Scientist: The target is a WYL domain-containing protein from Paenibacillus.

Target sequence: MEKLLGQVIEIIYEDKAGNITQRRIEVLGLKGGLLRAGCLATGSPRMFRVERILAWQPVKGRRAG

Starting antibody Fv, numbered sequentially along each chain: VH: EVQLVQSGAEVKKPGESLRISCKGSGYNFTKASTEWVRQMPGKGLEWMGDILPFFGAITYSPSFQGHVTISADKSISTAYLQWSSLKASDTAMYYCARSGVKDDEYESYWGQGTLVTVSS VL: DIVMTQTPLSLPVTPGEPASISCKSSQSLYDPKIGEDTLTWYLQKPGQSPQLLIYWASKRASGVPDRFSGSGSGTDFTLKISRVEAEDVGVYYCQNILSDPITFGQGTKLEIK

The two are predicted to dock like this:
């Protein structure tokens, strides 16, 4: 099992209104069904409900893409 | 309906290994955290750690780091708590629980507990 | 670590009378990202697993009778039972869920007098 705290990941997120977005976030906390995120984009939400995260993948520190 | 069903009571000797299990049903096991809580005889509740299988994320209480292993098998919706070498002081009731936000409310569901007795 | 301190540790109550349990945390439990005080209350009845009573300091969990109420903020929290019934016997725990490690209070044993 890998440590996720402090890593940058990409998520596919469906908000309450049903809008689906792709976001790059820094994981600051995972507790109680909530992911607390660091701000990597202007105005991005800092709290995500895990139940609404449709998919995720790590973003390697060396920018593998 | 949400259920967490734990493996049965164990009687062990010091130095033996042990893995106990917690099977979740009636919810998305993969996207929910499963936590383990110890209750020593006549004592209060102690959080041991948790696992969120969706991310493969495991957190341990410092008091238990290095003393137990938490894991899960998503394919059978089961979380595990494991010792490589039991001590008499590991004698306790162990609960698993699923706690967290669901549909804008906080929920908490607990297994029935697994009694582990470690004695010579 | 956030230390959770409950008082009293033992609480004998006459049926039909109110009960009050204090829980104090060593640090504020308020999470500005959520806008809530991240404190939960549990009841463990004799021989049973714990069950959730209150979350976010003051919100009753589903199925919990309205005689149970939670209040407080920051570091000072209170669980109240307006009229104690025989089924309320057990050990009450407060819990920090703000940050790791998750911590419980020592427990308050409520007994019918």
């Amino acid at each position: 099992m890998e440590k996720l705290l402090g890593q940058v990941i990409e998520i596919i997120y469906e908000d309450k209104a049903g809008n689906i977005t792709q976001r790059r976030i820094e994981v600051l906390g995972l507790k109680g069904g909530l992911l607390r995120a660091g701000c990597l984009a202007t105005g991005s939400p800092r709290m995500f409900r895990v139940e609404r995260i449709l998919a995720w993948q790590p973003v390697k520190g060396r920018r593998a893409g | 309906e949400v259920q967490l069903v734990q493996s049965g009571a164990e009687v062990k000797k010091p130095g033996e290994s042990l893995r106990i299990s917690c099977k979740g049903s009636g919810y998305n096991f993969t996207k929910a955290s499963t936590e383990w809580v110890r209750q020593m005889p006549g004592k209060g509740l102690e959080w041991m750690g948790d696992i969120l299988p969706f991310f493969g994320a495991i957190t341990y209480s410092p008091s238990f780091q290095g003393h137990v292993t938490i894991s899960a098998d998503k394919s059978i919706s089961t979380a595990y708590l494991q010792w490589s070498s039991l001590k008499a002081s590991d004698t306790a009731m162990y609960y698993c629980a699923r706690s967290g936000v669901k549909d804008d409310e906080y929920e908490s569901y607990w297994g029935q507990g697994t009694l582990v007795t470690v004695s010579s | 670590d956030i230390v959770m301190t409950q008082t009293p540790l033992s609480l004998p109550v006459t049926p039909g009378e109110p009960a009050s349990i204090s829980c104090k945390s060593s640090q504020s439990l308020y999470d500005p990202k959520i806008g809530e005080d991240t404190l939960t209350w549990y009841l463990q009845k004799p021989g049973q697993s714990p069950q959730l009573l209150i979350y976010w300091a003051s919100k009753r969990a589903s199925g919990v009778p309205d005689r149970f109420s939670g209040s407080g903020s920051g570091t000072d929290f209170t669980l109240k039972i307006s009229r104690v019934e025989a089924e309320d016997v057990g050990v009450y725990y407060c819990q920090n869920i703000l940050s790791d490690p998750i911590t419980f209070g020592q427990g308050t044993k409520l007994e019918i007098k």

Colleague: All structures and outcomes here are computed by a structure prediction model, and none has been tested experimentally.

Scientist: The first mutant combines VH Lys31 to Met, Ser99 to Gly and Asp103 to Glu. Lys31 hydrogen-bonds to the backbone of target Ile53, and Ser99 grazes target Gly32. Asp103 bonds through its backbone to target Glu51, despite their like charges. What happens?

Colleague: Computed binding goes down sharply. No reliable pose emerges, so the edits' effects can't be separated.

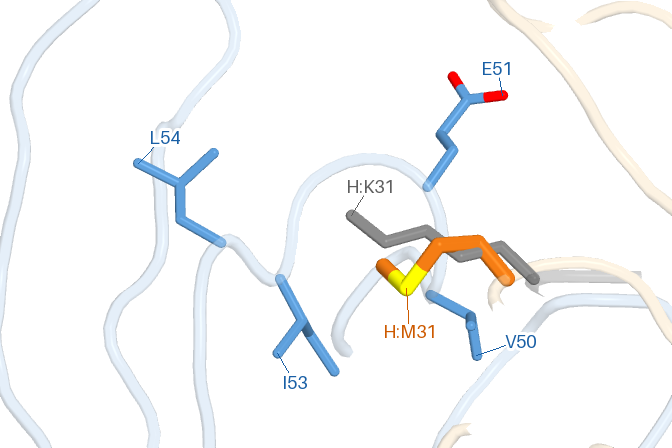
VH Lys31 to Met near target Val50, Glu51, Ile53 and Leu54, with the old side chain gray, the new one orange and the target's residues blue. These views use one predicted model apiece and draw its polar contacts as dashes; only those that persist from model to model count as bonds in the text.

Scientist: What about VH Ser33 to Asn? The serine makes no lasting contact with the target.

Colleague: That mutant is inferior by the score. Asn33 only brushes target Leu30 through Gly33, perhaps adding polar bulk without a hydrogen bond to repay it.

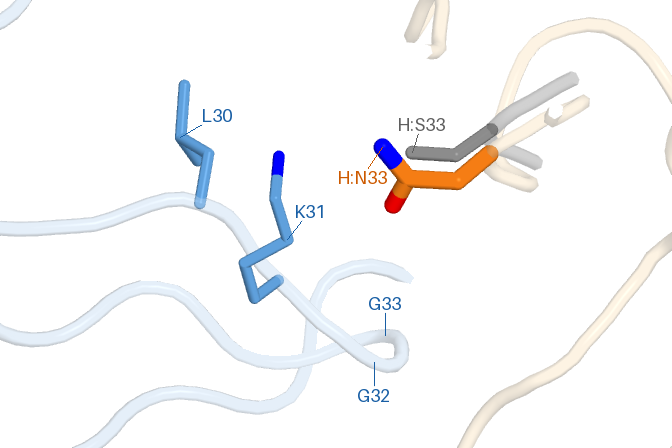
VH Ser33 to Asn beside target Leu30, Lys31, Gly32 and Gly33.

Scientist: And VH Phe55 to Thr? The ring rests against target Leu4, Leu30, Leu35, Val50 and Trp56.

Colleague: Predicted affinity decreases steeply, and the binder's placement becomes uncertain. Threonine is probably too small and polar to cover that hydrophobic patch.

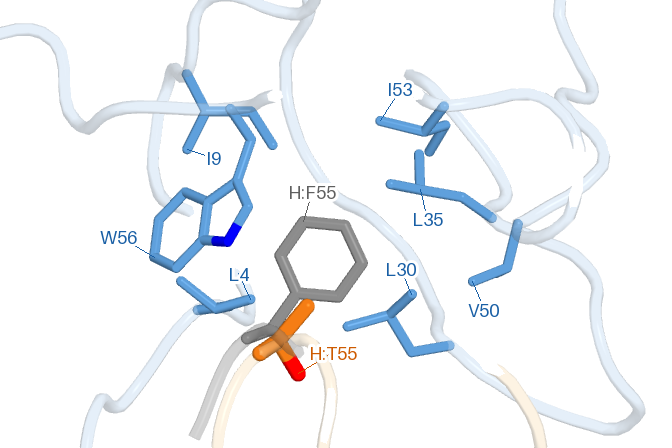
VH Phe55 to Thr among target Leu4, Leu30, Leu35, Val50 and Trp56.

Scientist: How does VH Ser99 to Asn fare, at the position that grazes target Gly32?

Colleague: The modelled interface improves, making this the best design so far. Asn99 still only skims Gly32, and VL Lys33 loses its packing against target Met47, so the contacts don't explain the gain.

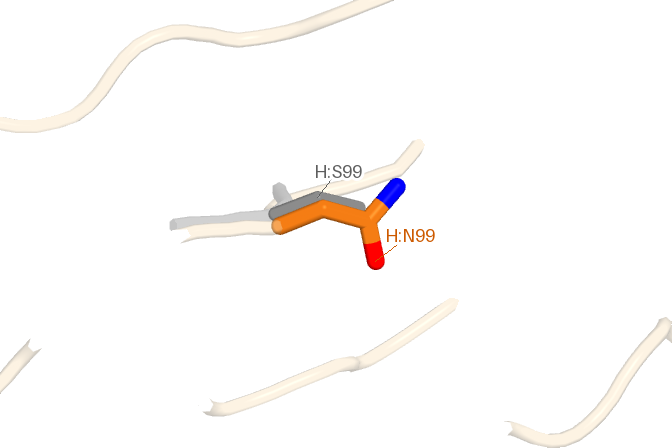
VH Ser99 to Asn, with no target residue close enough to be drawn.

Scientist: With Asn99 in place, what does VH Ser33 to Asn do? That serine still has no steady partner.

Colleague: It is again expected to reduce affinity. Asn33 lightly touches target Leu30, Gly32 and Gly33, while VH Asp50 loses its salt bridge to target Lys31, which may account for some of the cost.

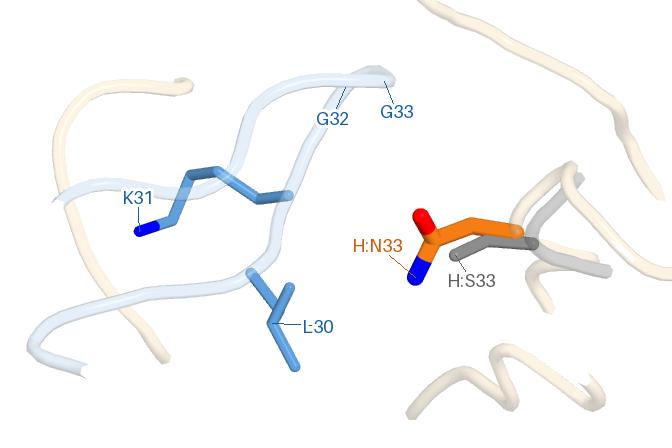
VH Ser33 to Asn near target Leu30 through Gly33.

Scientist: Take VH Phe54 to Ser, Phe55 to Tyr and Lys102 to Ser. Phe54 lies against target Ile53, Ala55 and Trp56, with a backbone hydrogen bond to Trp56. Phe55 covers the hydrophobic patch, and Lys102 grazes target Arg49 and Glu51.

Colleague: The modelled interface deteriorates badly, leaving no dependable pose. Removing one ring and adding a hydroxyl to its neighbour may spoil the nonpolar packing, though no edit is isolated.

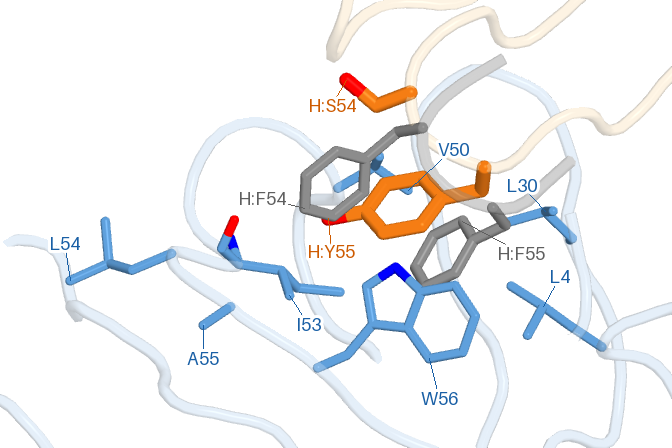
VH Phe54 to Ser and Phe55 to Tyr near target Leu4, Leu30, Val50 and Ile53 through Trp56.

Scientist: What if the only edit is VH Lys31 to Asn, at the hydrogen bond to target Ile53's backbone?

Colleague: Computed binding goes down. Asn31 loses that bond and merely brushes target Val50 and Glu51, while VH Phe55 trades target Val50 for Ile53. Lysine's reach probably matters here.

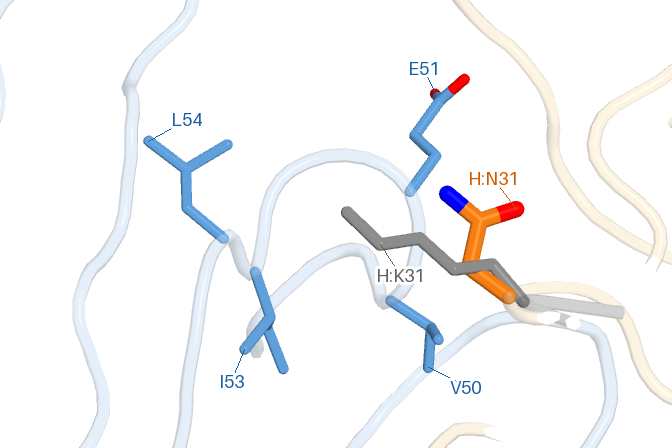
VH Lys31 to Asn beside target Val50, Glu51, Ile53 and Leu54.

Scientist: Now VH Ser33 to Asn comes with VL Lys33 to Trp and VL Ile97 to Pro. The serine has no steady contact, the lysine lies against target Arg36 and near the like-charged Arg46, and the isoleucine grazes target Lys31.

Colleague: Predicted affinity increases, and all three edits join Asn99 in the best design so far. VL Trp33 lies against target Pro45, Arg46 and Met47, plausibly replacing repulsion with packing. VH Asn33 now hydrogen-bonds to the backbone of target Gly32 and Gly33 and, along with VH Trp47 and Asp50, presses against target Lys31. VL Pro97 makes no lasting contact. Since Asn33 was unfavorable alone, its setting seems to matter, but no single edit can take the credit.

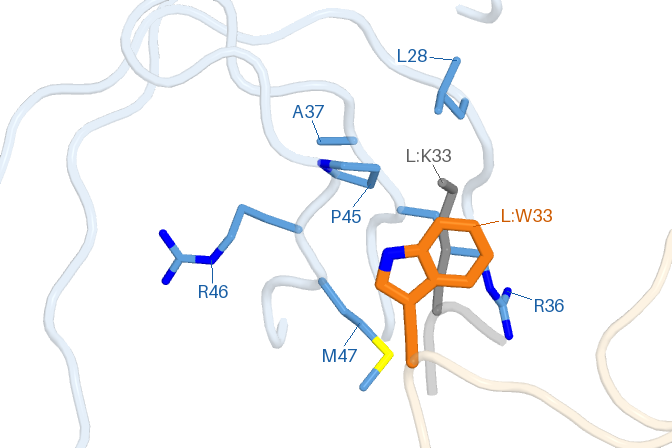
VL Lys33 to Trp near target Arg36, Pro45, Arg46 and Met47.

Scientist: From there, how about VH Asn33 to Tyr, Phe54 to Leu and Gly100 to Ser? Asn33 holds those two glycines, Phe54 rests on target Ile53, Ala55 and Trp56, and Gly100 skims target Gly32.

Colleague: This mutant is far inferior by the score. Tyr33 bonds to the backbone of target Leu30 instead, Leu54 loses Ala55, and Ser100 makes only glancing contacts. VH Trp47 and Asp50 stop packing against target Lys31, so extra bulk may be disturbing the fit around that loop.

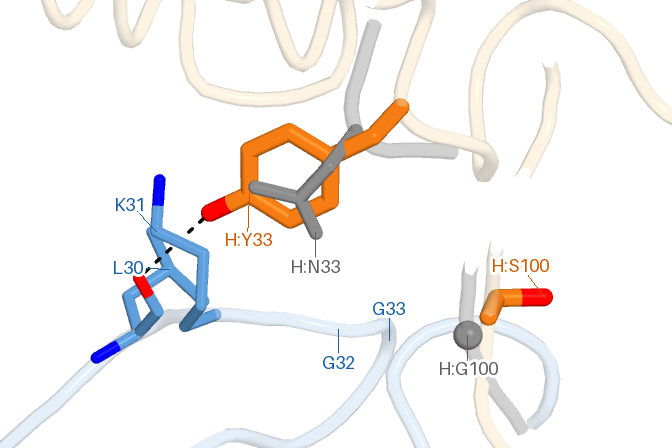
VH Asn33 to Tyr and Gly100 to Ser beside target Leu30 through Gly33.

Scientist: And VH Phe54 to Tyr alone, against the same target Ile53, Ala55 and Trp56?

Colleague: Computed binding is essentially unchanged, so Phe54 stays. Tyrosine loses Ala55 but keeps the other packing and the backbone bond to Trp56, suggesting that the hydroxyl is tolerated without adding anything.

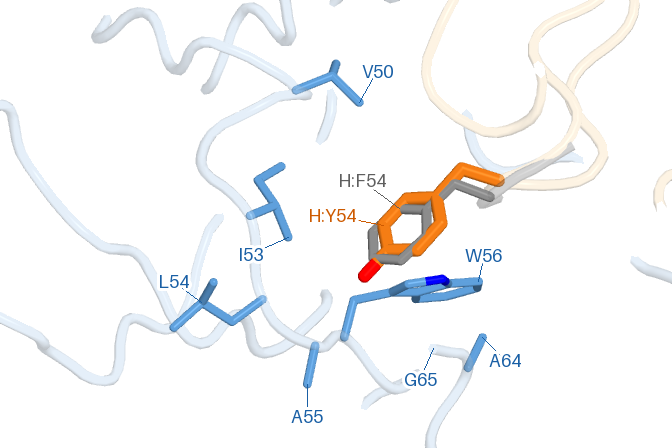
VH Phe54 to Tyr near target Val50 and Ile53 through Trp56.

Scientist: Consider VH Phe54 to Trp with VL Ile34 to Val and VL Asp100 to Trp. Besides Phe54's usual contacts, Ile34 meets target Leu34 and Met47, and Asp100 forms a salt bridge with target Lys31.

Colleague: Together they are expected to reduce affinity greatly. Trp54 adds packing against target Leu54 but loses the backbone bond. Val34 hardly reaches its neighbours, Trp100 has no steady partner, and VH Asn33 lets go of target Lys31 and Gly32. Any of these losses could contribute.

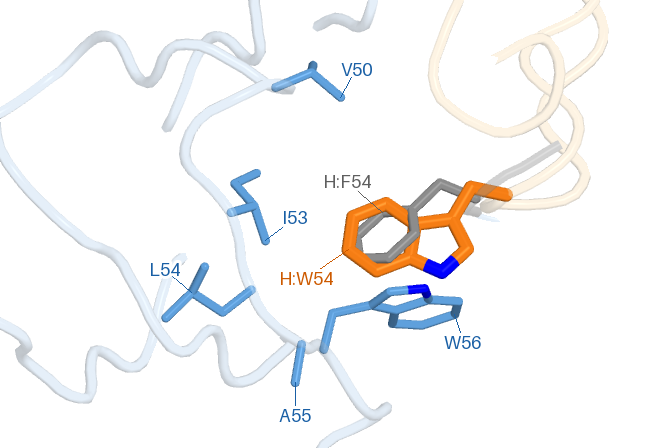
VH Phe54 to Trp beside target Val50 and Ile53 through Trp56.

Scientist: What of VH Lys31 to Tyr, Leu52 to Ile and Phe55 to Tyr? All three original residues touch target Val50. Lys31 also bonds to target Ile53, Leu52 meets target Leu30, and Phe55 spans the hydrophobic patch.

Colleague: Predicted affinity decreases drastically, with no trustworthy pose. Reshaping three contacts on one surface may be too disruptive, but their shares are unknown.

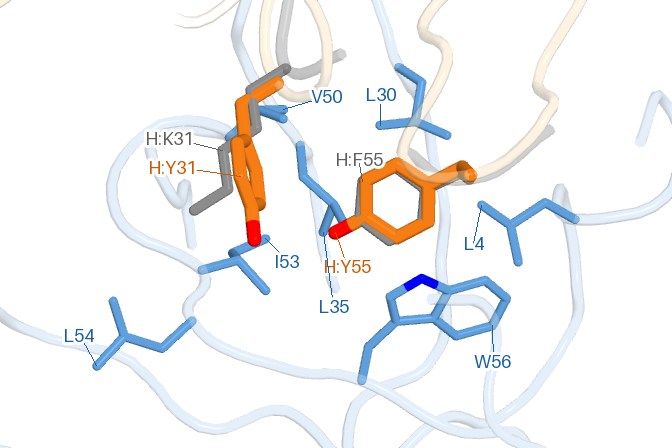
VH Lys31 to Tyr and Phe55 to Tyr near target Leu4, Leu30, Val50, Ile53 and Trp56.

Scientist: Suppose the edit is VH Phe55 to Asp, on that patch of leucines, Val50 and Trp56.

Colleague: Computed binding goes down a long way. Asp55 touches only target Lys3 and Leu4, bonding to Leu4's backbone, and VH Asn33 loses target Lys31 and Gly33. As with threonine, a small polar side chain seems unable to replace the ring.

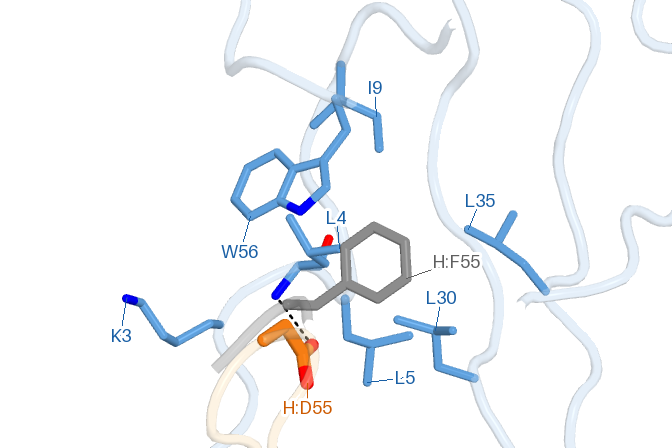
VH Phe55 to Asp near target Lys3, Leu4, Leu30, Leu35 and Trp56.

Scientist: How about VH Asn33 to Asp, VH Asp103 to Asn and VL Trp33 to Leu? Asn33 contacts target Lys31 and the glycines, Asp103 bonds through its backbone to the like-charged target Glu51, and Trp33 covers target Pro45, Arg46 and Met47.

Colleague: The modelled interface improves, and this becomes the best design so far. Asp33 keeps both glycine bonds, and Leu33 keeps tryptophan's partners. Asn103 retains the backbone bond without the negative charge, which may relieve repulsion, though that edit isn't isolated. VH Lys102 now packs against target Glu51 and VL Leu98 against target Leu34, while some packing around target Lys31 and Val50 is lost.

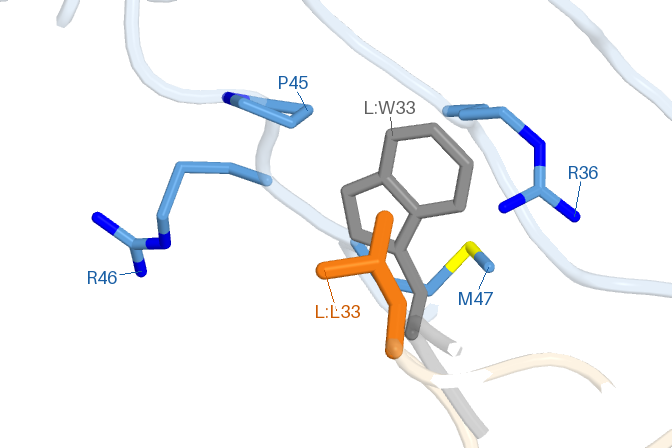
VL Trp33 to Leu beside target Arg36, Pro45, Arg46 and Met47.

Scientist: And VH Lys31 to Arg, VH Phe55 to Trp and VL Asp31 to Gln? The lysine bonds to target Ile53, the phenylalanine covers its patch, and the aspartate forms a salt bridge with target Arg36.

Colleague: Predicted affinity decreases markedly, and the pose can't be trusted. Crowding from the larger side chains or loss of the charge pair could be responsible.

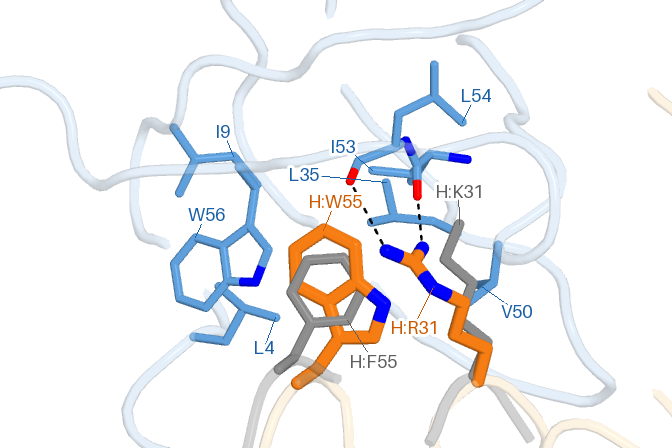
VH Lys31 to Arg and Phe55 to Trp near target Leu4, Leu35, Val50, Ile53 and Trp56.

Scientist: Which design is best overall?

Colleague: The one carrying VH Asp33, Asn99 and Asn103 with VL Leu33 and Pro97. It is far superior to the start by the score, and its interface is confidently modelled.

Its sequence: VH: EVQLVQSGAEVKKPGESLRISCKGSGYNFTKADTEWVRQMPGKGLEWMGDILPFFGAITYSPSFQGHVTISADKSISTAYLQWSSLKASDTAMYYCARNGVKNDEYESYWGQGTLVTVSS VL: DIVMTQTPLSLPVTPGEPASISCKSSQSLYDPLIGEDTLTWYLQKPGQSPQLLIYWASKRASGVPDRFSGSGSGTDFTLKISRVEAEDVGVYYCQNPLSDPITFGQGTKLEIK

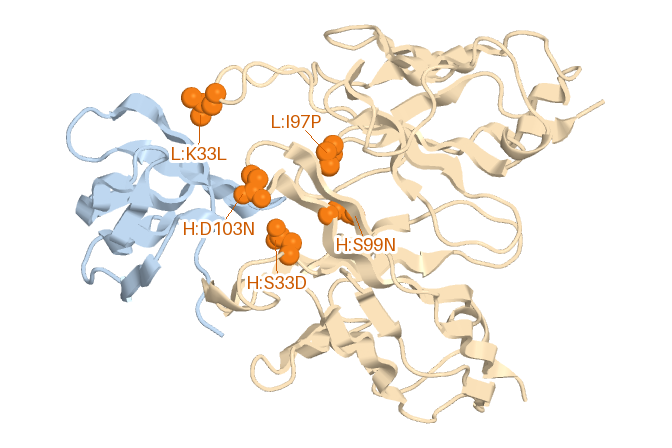
The whole final complex, with the target pale blue, the binder pale orange and side chains that differ from the start as orange spheres.

Scientist: So what does this target want from a binder?

Colleague: The predictions favor phenylalanine at VH 55 on the hydrophobic patch, supported by VH Leu52, with phenylalanine or tyrosine at VH 54. They favor lysine at VH 31 to reach target Ile53's backbone, and asparagine at VH 99, for unclear reasons.

From combined edits, they more tentatively favor aspartate at VH 33 against the glycine loop, a neutral VH 103 beside target Glu51, and nonpolar side chains at VL 33 and 34 around target Met47. The best model also pairs acids with the target's basic residues: VH Asp50 with Lys31, VH Asp104 with Lys16, Arg49 and Arg52, and VL Asp31 with Arg36.

They disfavor small polar residues at VH 55 and asparagine introduced alone at VH 31 or 33. Every mutant that replaces VH Phe55 fares far worse, although tyrosine and tryptophan appear there only alongside other edits.